Scientist: The target is a DUF7053 domain-containing protein from Diaporthales.

Target sequence: MAKDQTLQYTTEVKGNVTAEQAVAALQDHQFFLDTDPNLISSRTDTLPKDGKLHTIPEAVQAIKKGDTRCYEVVDKVPGVALFAKLLPGLGTITNHYQITDTNDGIFVYLQAALGVSQERRWEVVEDKDGLCIVEYVTISCSRLLYESVKGQQDAHWKDVHGQYARKMGGEVGNQYSS

Starting binder: GLDLPEAIRALNFAVLSAGDIDTARRISDKVLEVIAARAGDDDDDTVEQIHERARELLDELAS

Computed backbone of the complex, before any changes:
């Protein structure tokens, strides 16, 4: 498995949405947590898992605004019809988020159990063709888990980006990934 | 019949709910029991493959 392959997800935002409005929407940390379709609960102002803040990439560190905020999130396990009734008390997944605002969006580090982690870089991009939100995702985990973890991202990203487009006061345009 | 990709996804997400390797082994055993209970006559190869996959996953996570 190629280590640290970065996935990219892009959504064009139509309408009279400024870059500043888009950045402000991305920097609403509670909204970021609430886009999770499996969310049960979240806790703010938590300590980082194992007492350690993640080392933010140098390029992101250069555009950082303010301190990293930490959250604990409890999610329900994504439903699989085969097991929903036969394994009550399976389960919740506890994730630890570290979210850092940047000049053009946010940087998010997610840490889960069993060696699963993710880096997410969200940025607003504005050019002559309009405004986009771009999400870069790097998944680190066992090669045996990778396709399942990536599959969840692939199944949900368009809906999540759509929620952001509407929060910004715009409409969803073209959406594409690589 | 059992769908192997679906069974693998179920195993993976169940294991991801574990906070540590010992809990992951117990969850895996329960998942394998449910799969075996639902298996039909034509599912022997799929059941063997999911058992092998569970062993591989738990061994990798334990290392």
């Amino acid at each position: 498995m190629a280590k640290d392959q970065t996935l990219q997800y892009t959504t064009e935002v139509k309408g009279n949405v400024t870059a500043e409005q888009a950045v402000a929407a991305l920097q609403d940390h509670q909204f970021f947590l609430d886009t999770d379709p499996n969310l049960i609960s979240s806790r703010t102002d938590t300590l980082p898992k194992d007492g350690k803040l993640h080392t933010i990439p140098e390029a992101v560190q250069a555009i950082k605004k303010g301190d990293t905020r930490c959250y604990e999130v409890v999610d329900k396990v994504p439903g699989v019809a085969l097991f929903a009734k036969l394994l009550p008390g399976l389960g919740t997944i506890t994730n630890h988020y570290q979210i850092t605002d940047t000049n053009d969006g946010i940087f998010v580090y997610l840490q889960a159990a069993l060696g699963v982690s993710q880096e997410r870089r969200w940025e607003v991009v504005e050019d002559k063709d309009g405004l986009c939100i771009v999400e870069y995702v790097t998944i680190s985990c066992s090669r045996l888990l990778y396709e399942s973890v990536k599959g969840q991202q692939d199944a949900h990203w368009k809906d999540v980006h759509g929620q952001y487009a509407r929060k910004m006061g715009g409409e969803v345009g073209n959406q594409y990934s690589s | 019949g059992l769908d192997l990709p679906e069974a693998i996804r179920a195993l993976n997400f169940a294991v991801l709910s574990a906070g540590d390797i010992d809990t992951a082994r117990r969850i895996s055993d329960k998942v394998l029991e449910v799969i075996a209970a639902r298996a039909g006559d034509d599912d022997d190869d799929t059941v063997e493959q999911i058992h092998e996959r569970a062993r591989e996953l738990l061994d990798e996570l334990a290392s």

Colleague: All structures and outcomes here are computed predictions, and none comes from an assay.

Scientist: The binder's Asp41 sits in a loop, with no lasting target contact. Is binding preserved in the Asp41Pro variant?

Colleague: No, it's predicted to be reduced. Pro41 makes no contact either, but binder Arg53 loses its hydrogen bond to the target's Leu144 backbone. Proline may constrain the loop and shift the following helix.

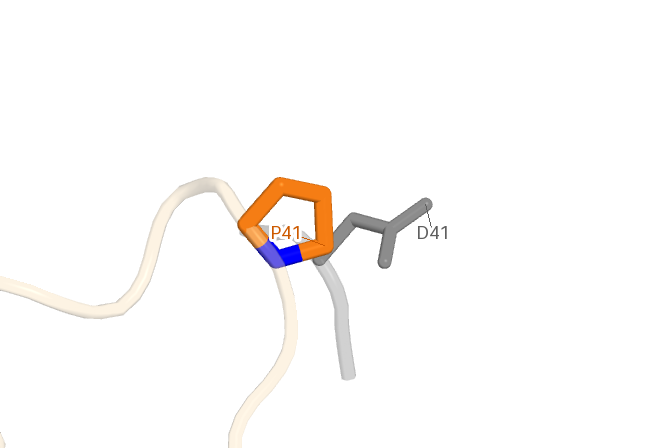
Asp41Pro, with no target residue near enough to draw; close-ups show old side chains in gray, new ones in orange and target residues in blue. Each close-up shows one of several predicted models, with close polar atoms joined by dashes; the text goes by what most predictions agree on, which may be fewer bonds.

Scientist: Ala14, in the binder's first helix, grazes target Leu90. Does Ala14Ser help or hurt?

Colleague: Neither, by prediction. Serine rests more fully against Leu90, but a hydroxyl probably gains little beside a hydrocarbon side chain. The starting design remains the parent, the one we build on.

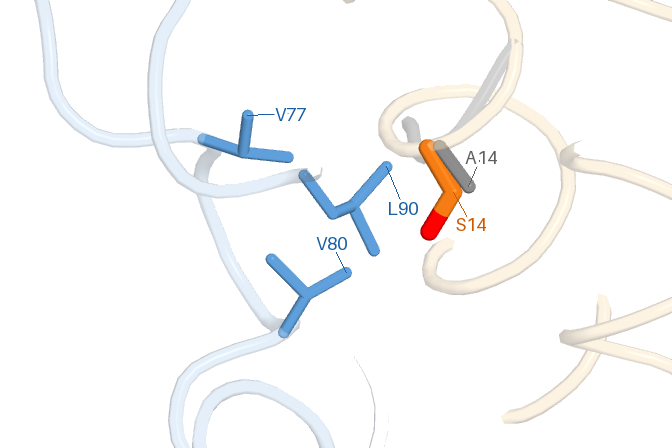
Ala14Ser with target Val77, Val80 and Leu90.

Scientist: Leu61, in the third helix, lies against target Leu114. Is the Leu61Asn variant worse at binding than the parent?

Colleague: Yes, far worse in the predictions, with no reliable placement on the target. A polar amide presumably can't replace the hydrophobic contact between two leucines.

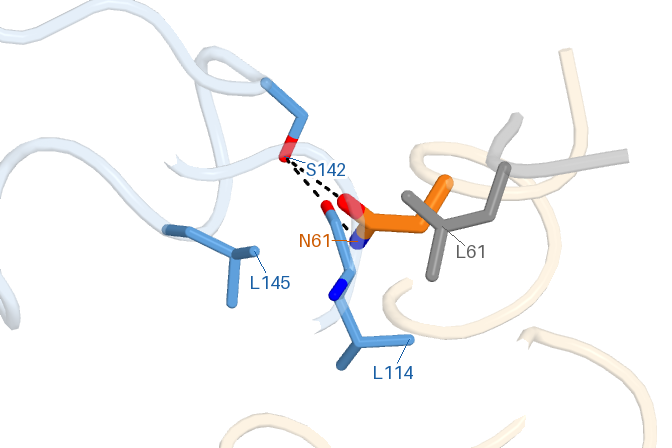
Leu61Asn with target Leu114, Ser142 and Leu145.

Scientist: Next come Ala10Thr, Ile21Val and Thr23Glu together. Ala10, in the first helix, meets target Phe83. In the second, Ile21 brushes target Leu114 and Thr23 has no steady partner. Improvement or regression?

Colleague: A predicted improvement, and this becomes the parent. The three positions keep much the same contacts, while binder Leu16 leaves target Leu145. That doesn't explain the gain, and no single swap can take the credit.

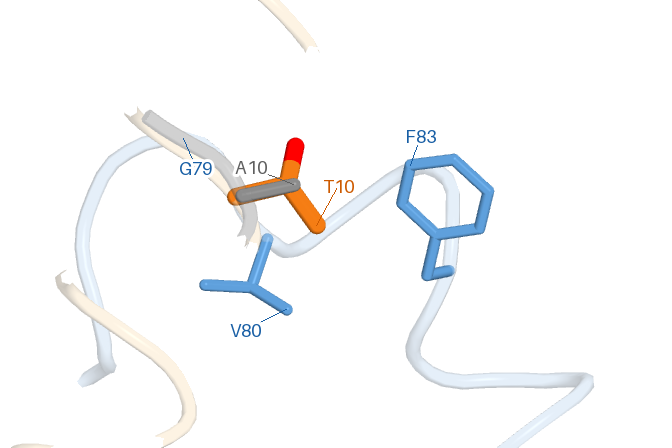
Ala10Thr with target Gly79, Val80 and Phe83.

Scientist: Ala24, in the second helix, only skims target Leu114. Does binding hold up with Ala24Phe?

Colleague: No, predicted binding drops sharply. The ring still only skims Leu114. Binder Phe13 gains target Val80 and binder Val15 gains Leu114 and Leu145, while binder Arg38 loses target Phe83. The bulk may force the helices to rearrange.

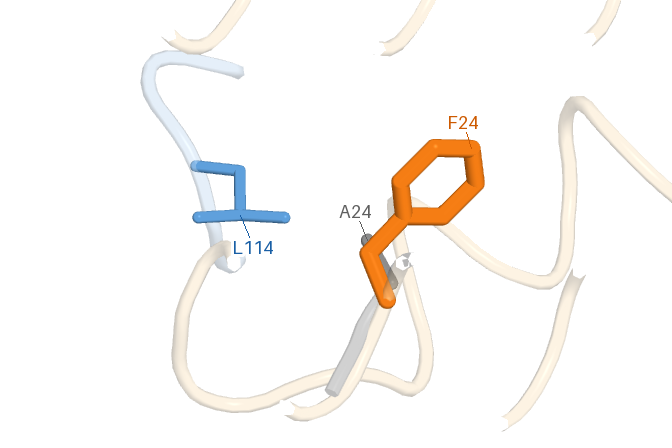
Ala24Phe with target Leu114.

Scientist: Ser17, in the first helix, lightly touches target Val77, Leu90, Thr92 and Ile93. Does Ser17Thr help or hurt?

Colleague: It's predicted to help, and it's carried forward. Threonine settles against target Gly91 and Thr92, and binder Leu16 gains Leu114, though Arg38 loses Phe83. The added methyl probably snugs up a loose fit while keeping the hydroxyl.

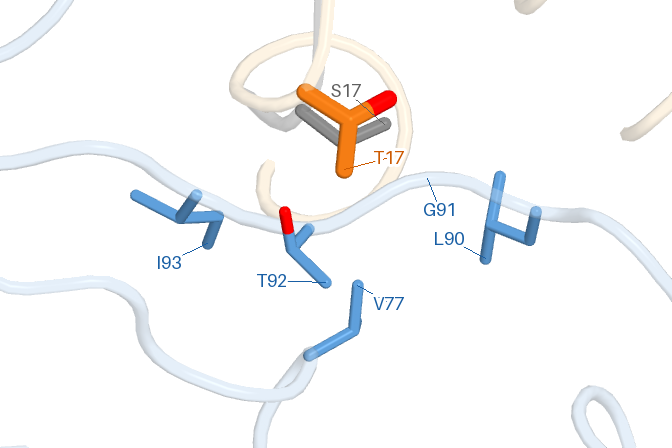
Ser17Thr with target Val77, Leu90, Gly91, Thr92 and Ile93.

Scientist: In this parent, Arg53 of the third helix leans on target Leu144. Is Arg53Trp worse at binding?

Colleague: No, it's modelled as better, and becomes the new parent. Tryptophan keeps the Leu144 contact, and binder Arg38 regains target Phe83. A broad aromatic face likely covers a leucine better than a flexible, charged chain does.

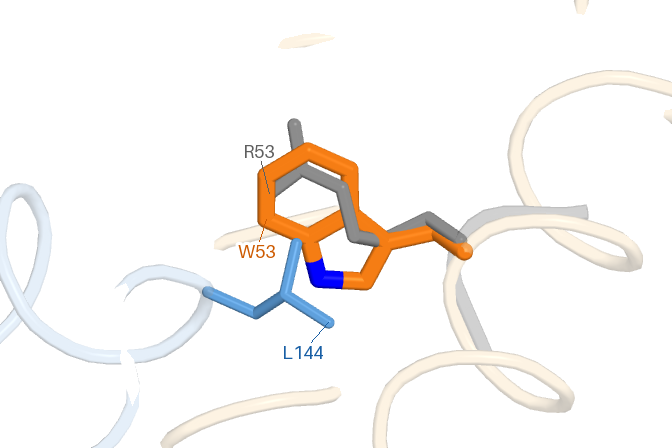
Arg53Trp with target Leu144.

Scientist: Now Arg9Tyr, Leu16Tyr and Glu56Asp. In the first helix, Arg9 grazes target Val80 and Ser148, and Leu16 contacts Ile93 and Leu114. Glu56, in the third, forms a salt bridge with target Arg143. Improvement or regression?

Colleague: A large predicted regression. Tyr9 sits against target Val80, Ser148 and Gln152, hydrogen bonding to the last. Tyr16 keeps Ile93 and trades Leu114 for Ala112, Ala113 and Val116. Asp56 loses the bridge, and binder Val15 and Thr17 lose Leu114 and Gly91. The tyrosines may displace the first helix, but the swaps can't be separated.

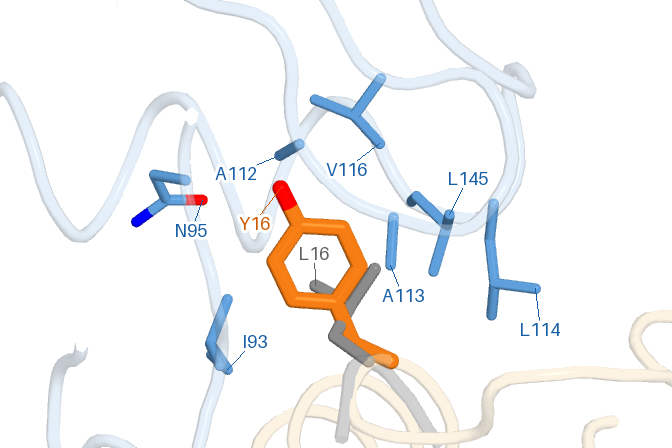
Leu16Tyr with target Ile93, Asn95, Ala112, Ala113, Leu114, Val116 and Leu145.

Scientist: Phe13, in the first helix, contacts target Pro78, Ser148 and Gln152. Trp53 covers Leu144, and Glu60, in the third helix, hydrogen bonds to target Ser142. Is binding preserved with Phe13Asn, Trp53His and Glu60Asp?

Colleague: No, it's expected to weaken. His53 and Asp60 keep their partners, but Asn13 loses Pro78 and hardly reaches the other two. Binder Leu16 shifts from target Ile93 toward Leu145, Ser148 and Val149, and Ala14 and Val15 lose contacts. Losing aromatic surface is a plausible cause, though no swap is isolated.

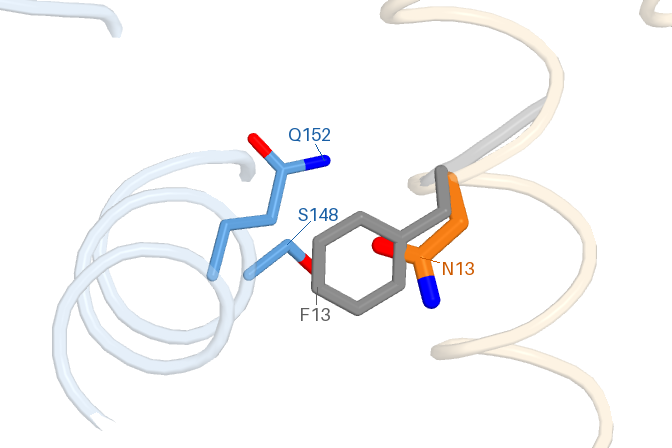
Phe13Asn with target Ser148 and Gln152, the old binder overlaid on the new pose.

Scientist: Arg38, in the second helix, lies across target Leu82, Phe83 and Leu86. Leu16 meets Ile93 and Leu114, and Glu56 pairs with Arg143. Do Leu16Ile, Arg38Thr and Glu56Lys together help or hurt?

Colleague: They hurt, according to the predictions. Ile16 trades Leu114 for Leu145, Thr38 only grazes Leu86, and Lys56 loses the bridge. Arginine's long chain may supply nonpolar surface that threonine lacks, but any of the three could contribute.

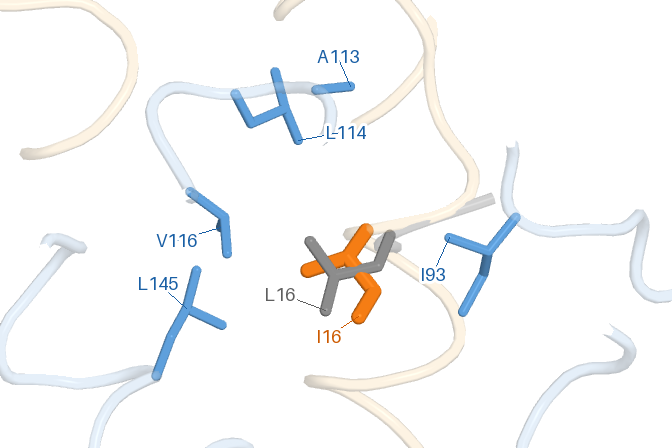
Leu16Ile with target Ile93, Ala113, Leu114, Val116 and Leu145.

Scientist: Asn12, in the first helix, hydrogen bonds to target Ser148 and the Leu144 backbone, and touches Leu145. Is Asn12Tyr worse than the parent?

Colleague: Yes, predicted binding is much worse. Tyrosine contacts target Leu145, Ser148 and Val149 but makes neither hydrogen bond. Binder Trp53 takes up the backbone bond, while Phe13, Leu57 and Glu60 each lose a contact. The ring seems too large for a site suited to a compact amide.

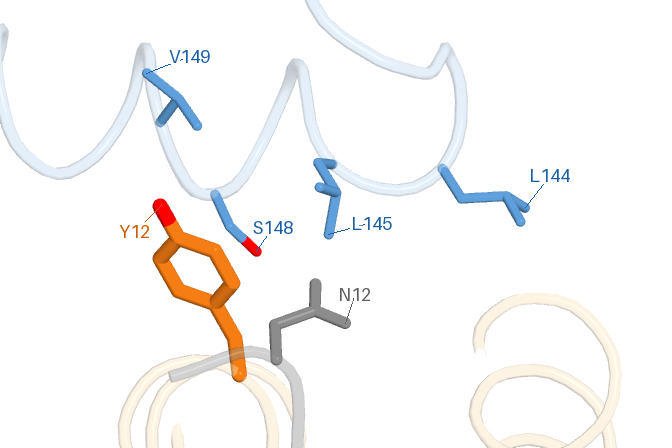
Asn12Tyr with target Leu144, Leu145, Ser148 and Val149.

Scientist: What about Asn12Gln, Arg38Asn and Glu56Ser, which replace that same hydrogen-bonding residue, the cover for target Leu82, Phe83 and Leu86, and the partner of Arg143? Improvement or regression?

Colleague: A steep regression in the modelling, although Gln12 keeps both hydrogen bonds. Asn38 retains only Leu86, Ser56 makes no bridge, and binder Leu16 loses Leu114. The shortened residue 38 or glutamine's extra length could be responsible; this variant can't tell us.

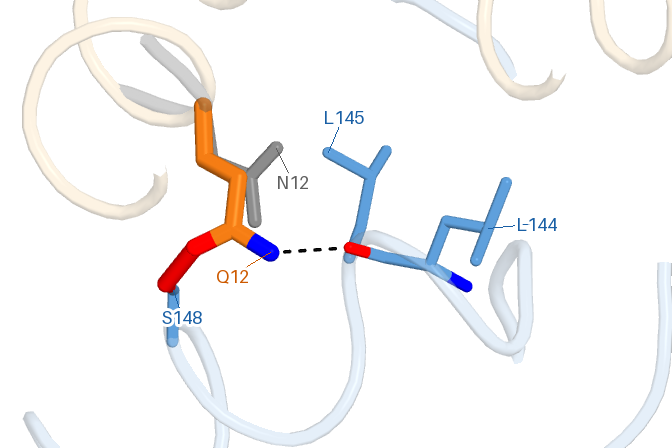
Asn12Gln with target Leu144, Leu145 and Ser148.

Scientist: Val31, in the second helix, rests on target Leu87. Does binding survive Val31Ala?

Colleague: Yes, it's predicted to be essentially preserved. Alanine hardly reaches Leu87, and binder Val15 and Leu16 lose Leu114, yet the cost appears negligible. We keep the parent.

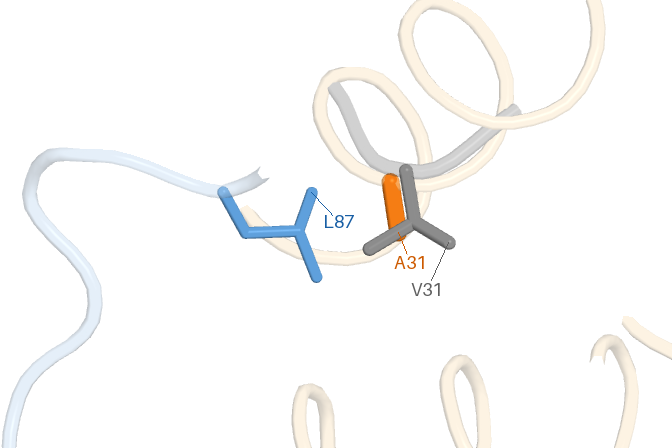
Val31Ala with target Leu87.

Scientist: Gly19, in the loop after the first helix, has no stable target contact. Does Gly19Lys help or hurt?

Colleague: Neither, as computed, so it isn't kept. Lysine finds no partner and probably faces solvent. Binder Val15 loses target Leu114 without evident penalty.

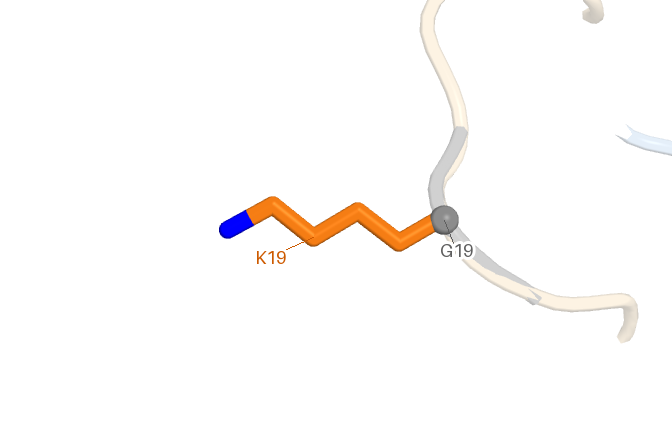
Gly19Lys, with no target residue close enough to show.

Scientist: Back to Asn12, with its bonds to target Leu144 and Ser148. Is Asn12Lys worse than the parent?

Colleague: Yes, far worse by prediction, and no dependable pose emerges. Lysine is long, charged and unable to accept a hydrogen bond with its side chain, so it likely can't stand in for the amide.

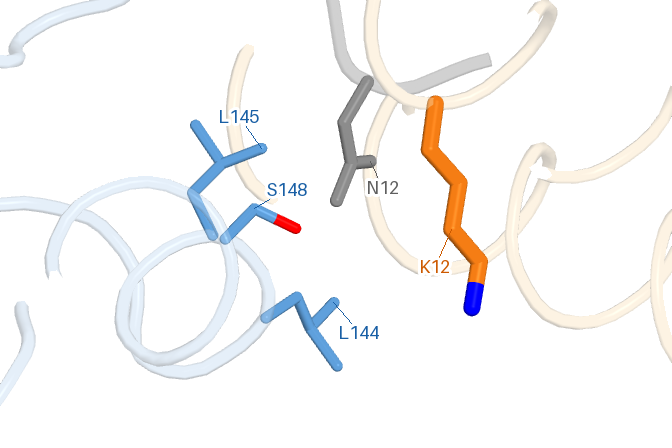
Asn12Lys with target Leu144, Leu145 and Ser148.

Scientist: Glu56Leu, on its own, replaces the partner of target Arg143. Improvement or regression?

Colleague: Neither; it's predicted to perform on par, and the parent stays. The bridge goes, leucine just brushes target Leu144, and binder Arg38 loses Phe83. So the bridge looks dispensable, and its loss alone probably doesn't explain the earlier setbacks involving position 56.

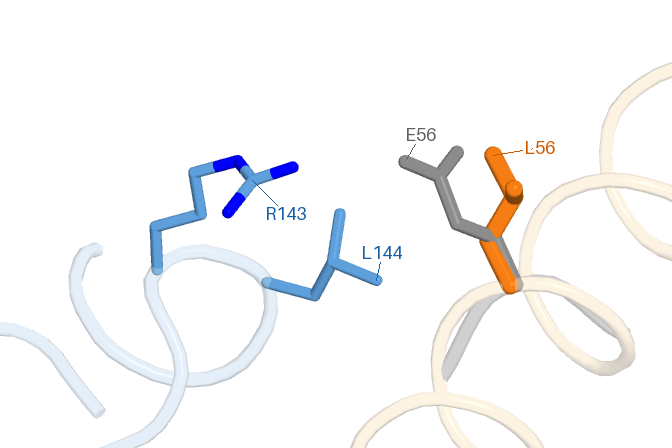
Glu56Leu with target Arg143 and Leu144.

Scientist: Take Asp20Val, Arg38Trp and Glu60Tyr. Loop residue Asp20 grazes target Leu114, Arg38 spans Leu82, Phe83 and Leu86, and Glu60 bonds to Ser142. Is binding preserved?

Colleague: No, it's predicted to fall greatly, and the binder can't be placed with confidence. Two bulky rings might crowd the interface, but there are no trustworthy contacts to show which swap matters.

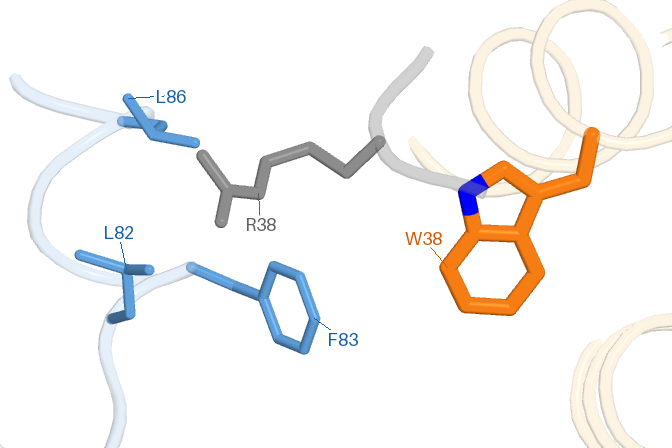
Arg38Trp with target Leu82, Phe83 and Leu86, the variant overlaid on the earlier design's pose.

Scientist: Which design comes out best overall?

Colleague: The one carrying Ala10Thr, Ser17Thr, Ile21Val, Thr23Glu and Arg53Trp. It's predicted to bind far better than the start, with a confidently modelled interface.

Its sequence is: GLDLPEAIRTLNFAVLTAGDVDEARRISDKVLEVIAARAGDDDDDTVEQIHEWARELLDELAS

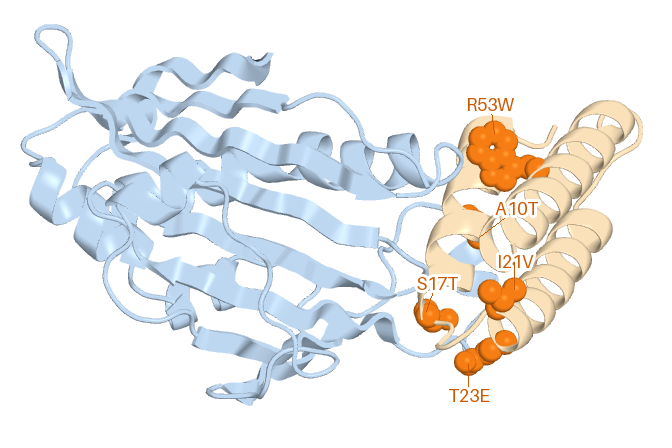
The final complex, with the target pale blue, the binder pale orange and side chains that differ from the start as orange spheres.

Scientist: So what does this target want from a binder?

Colleague: The predictions favor mostly nonpolar contacts around a precise polar anchor. That anchor is binder Asn12, bonding to target Ser148 and the Leu144 backbone. Single swaps also support Leu61 against target Leu114, tryptophan at 53 over Leu144, and threonine at 17 beside Gly91 and Thr92.

Less certainly, since they change only in combinations, the predictions favor aromatic Phe13 by target Pro78, Leu16 against Ile93 and Leu114, and long Arg38 across Leu82, Phe83 and Leu86. Binder Val34 and Leu57 add hydrophobic contacts but go untested.

Binder positions 14, 19, 31 and 56 tolerate the single swaps tried. The predictions argue against tyrosine or lysine at 12, a polar replacement for Leu61, bulk at 24 and proline at 41, even where the swap brings new contacts.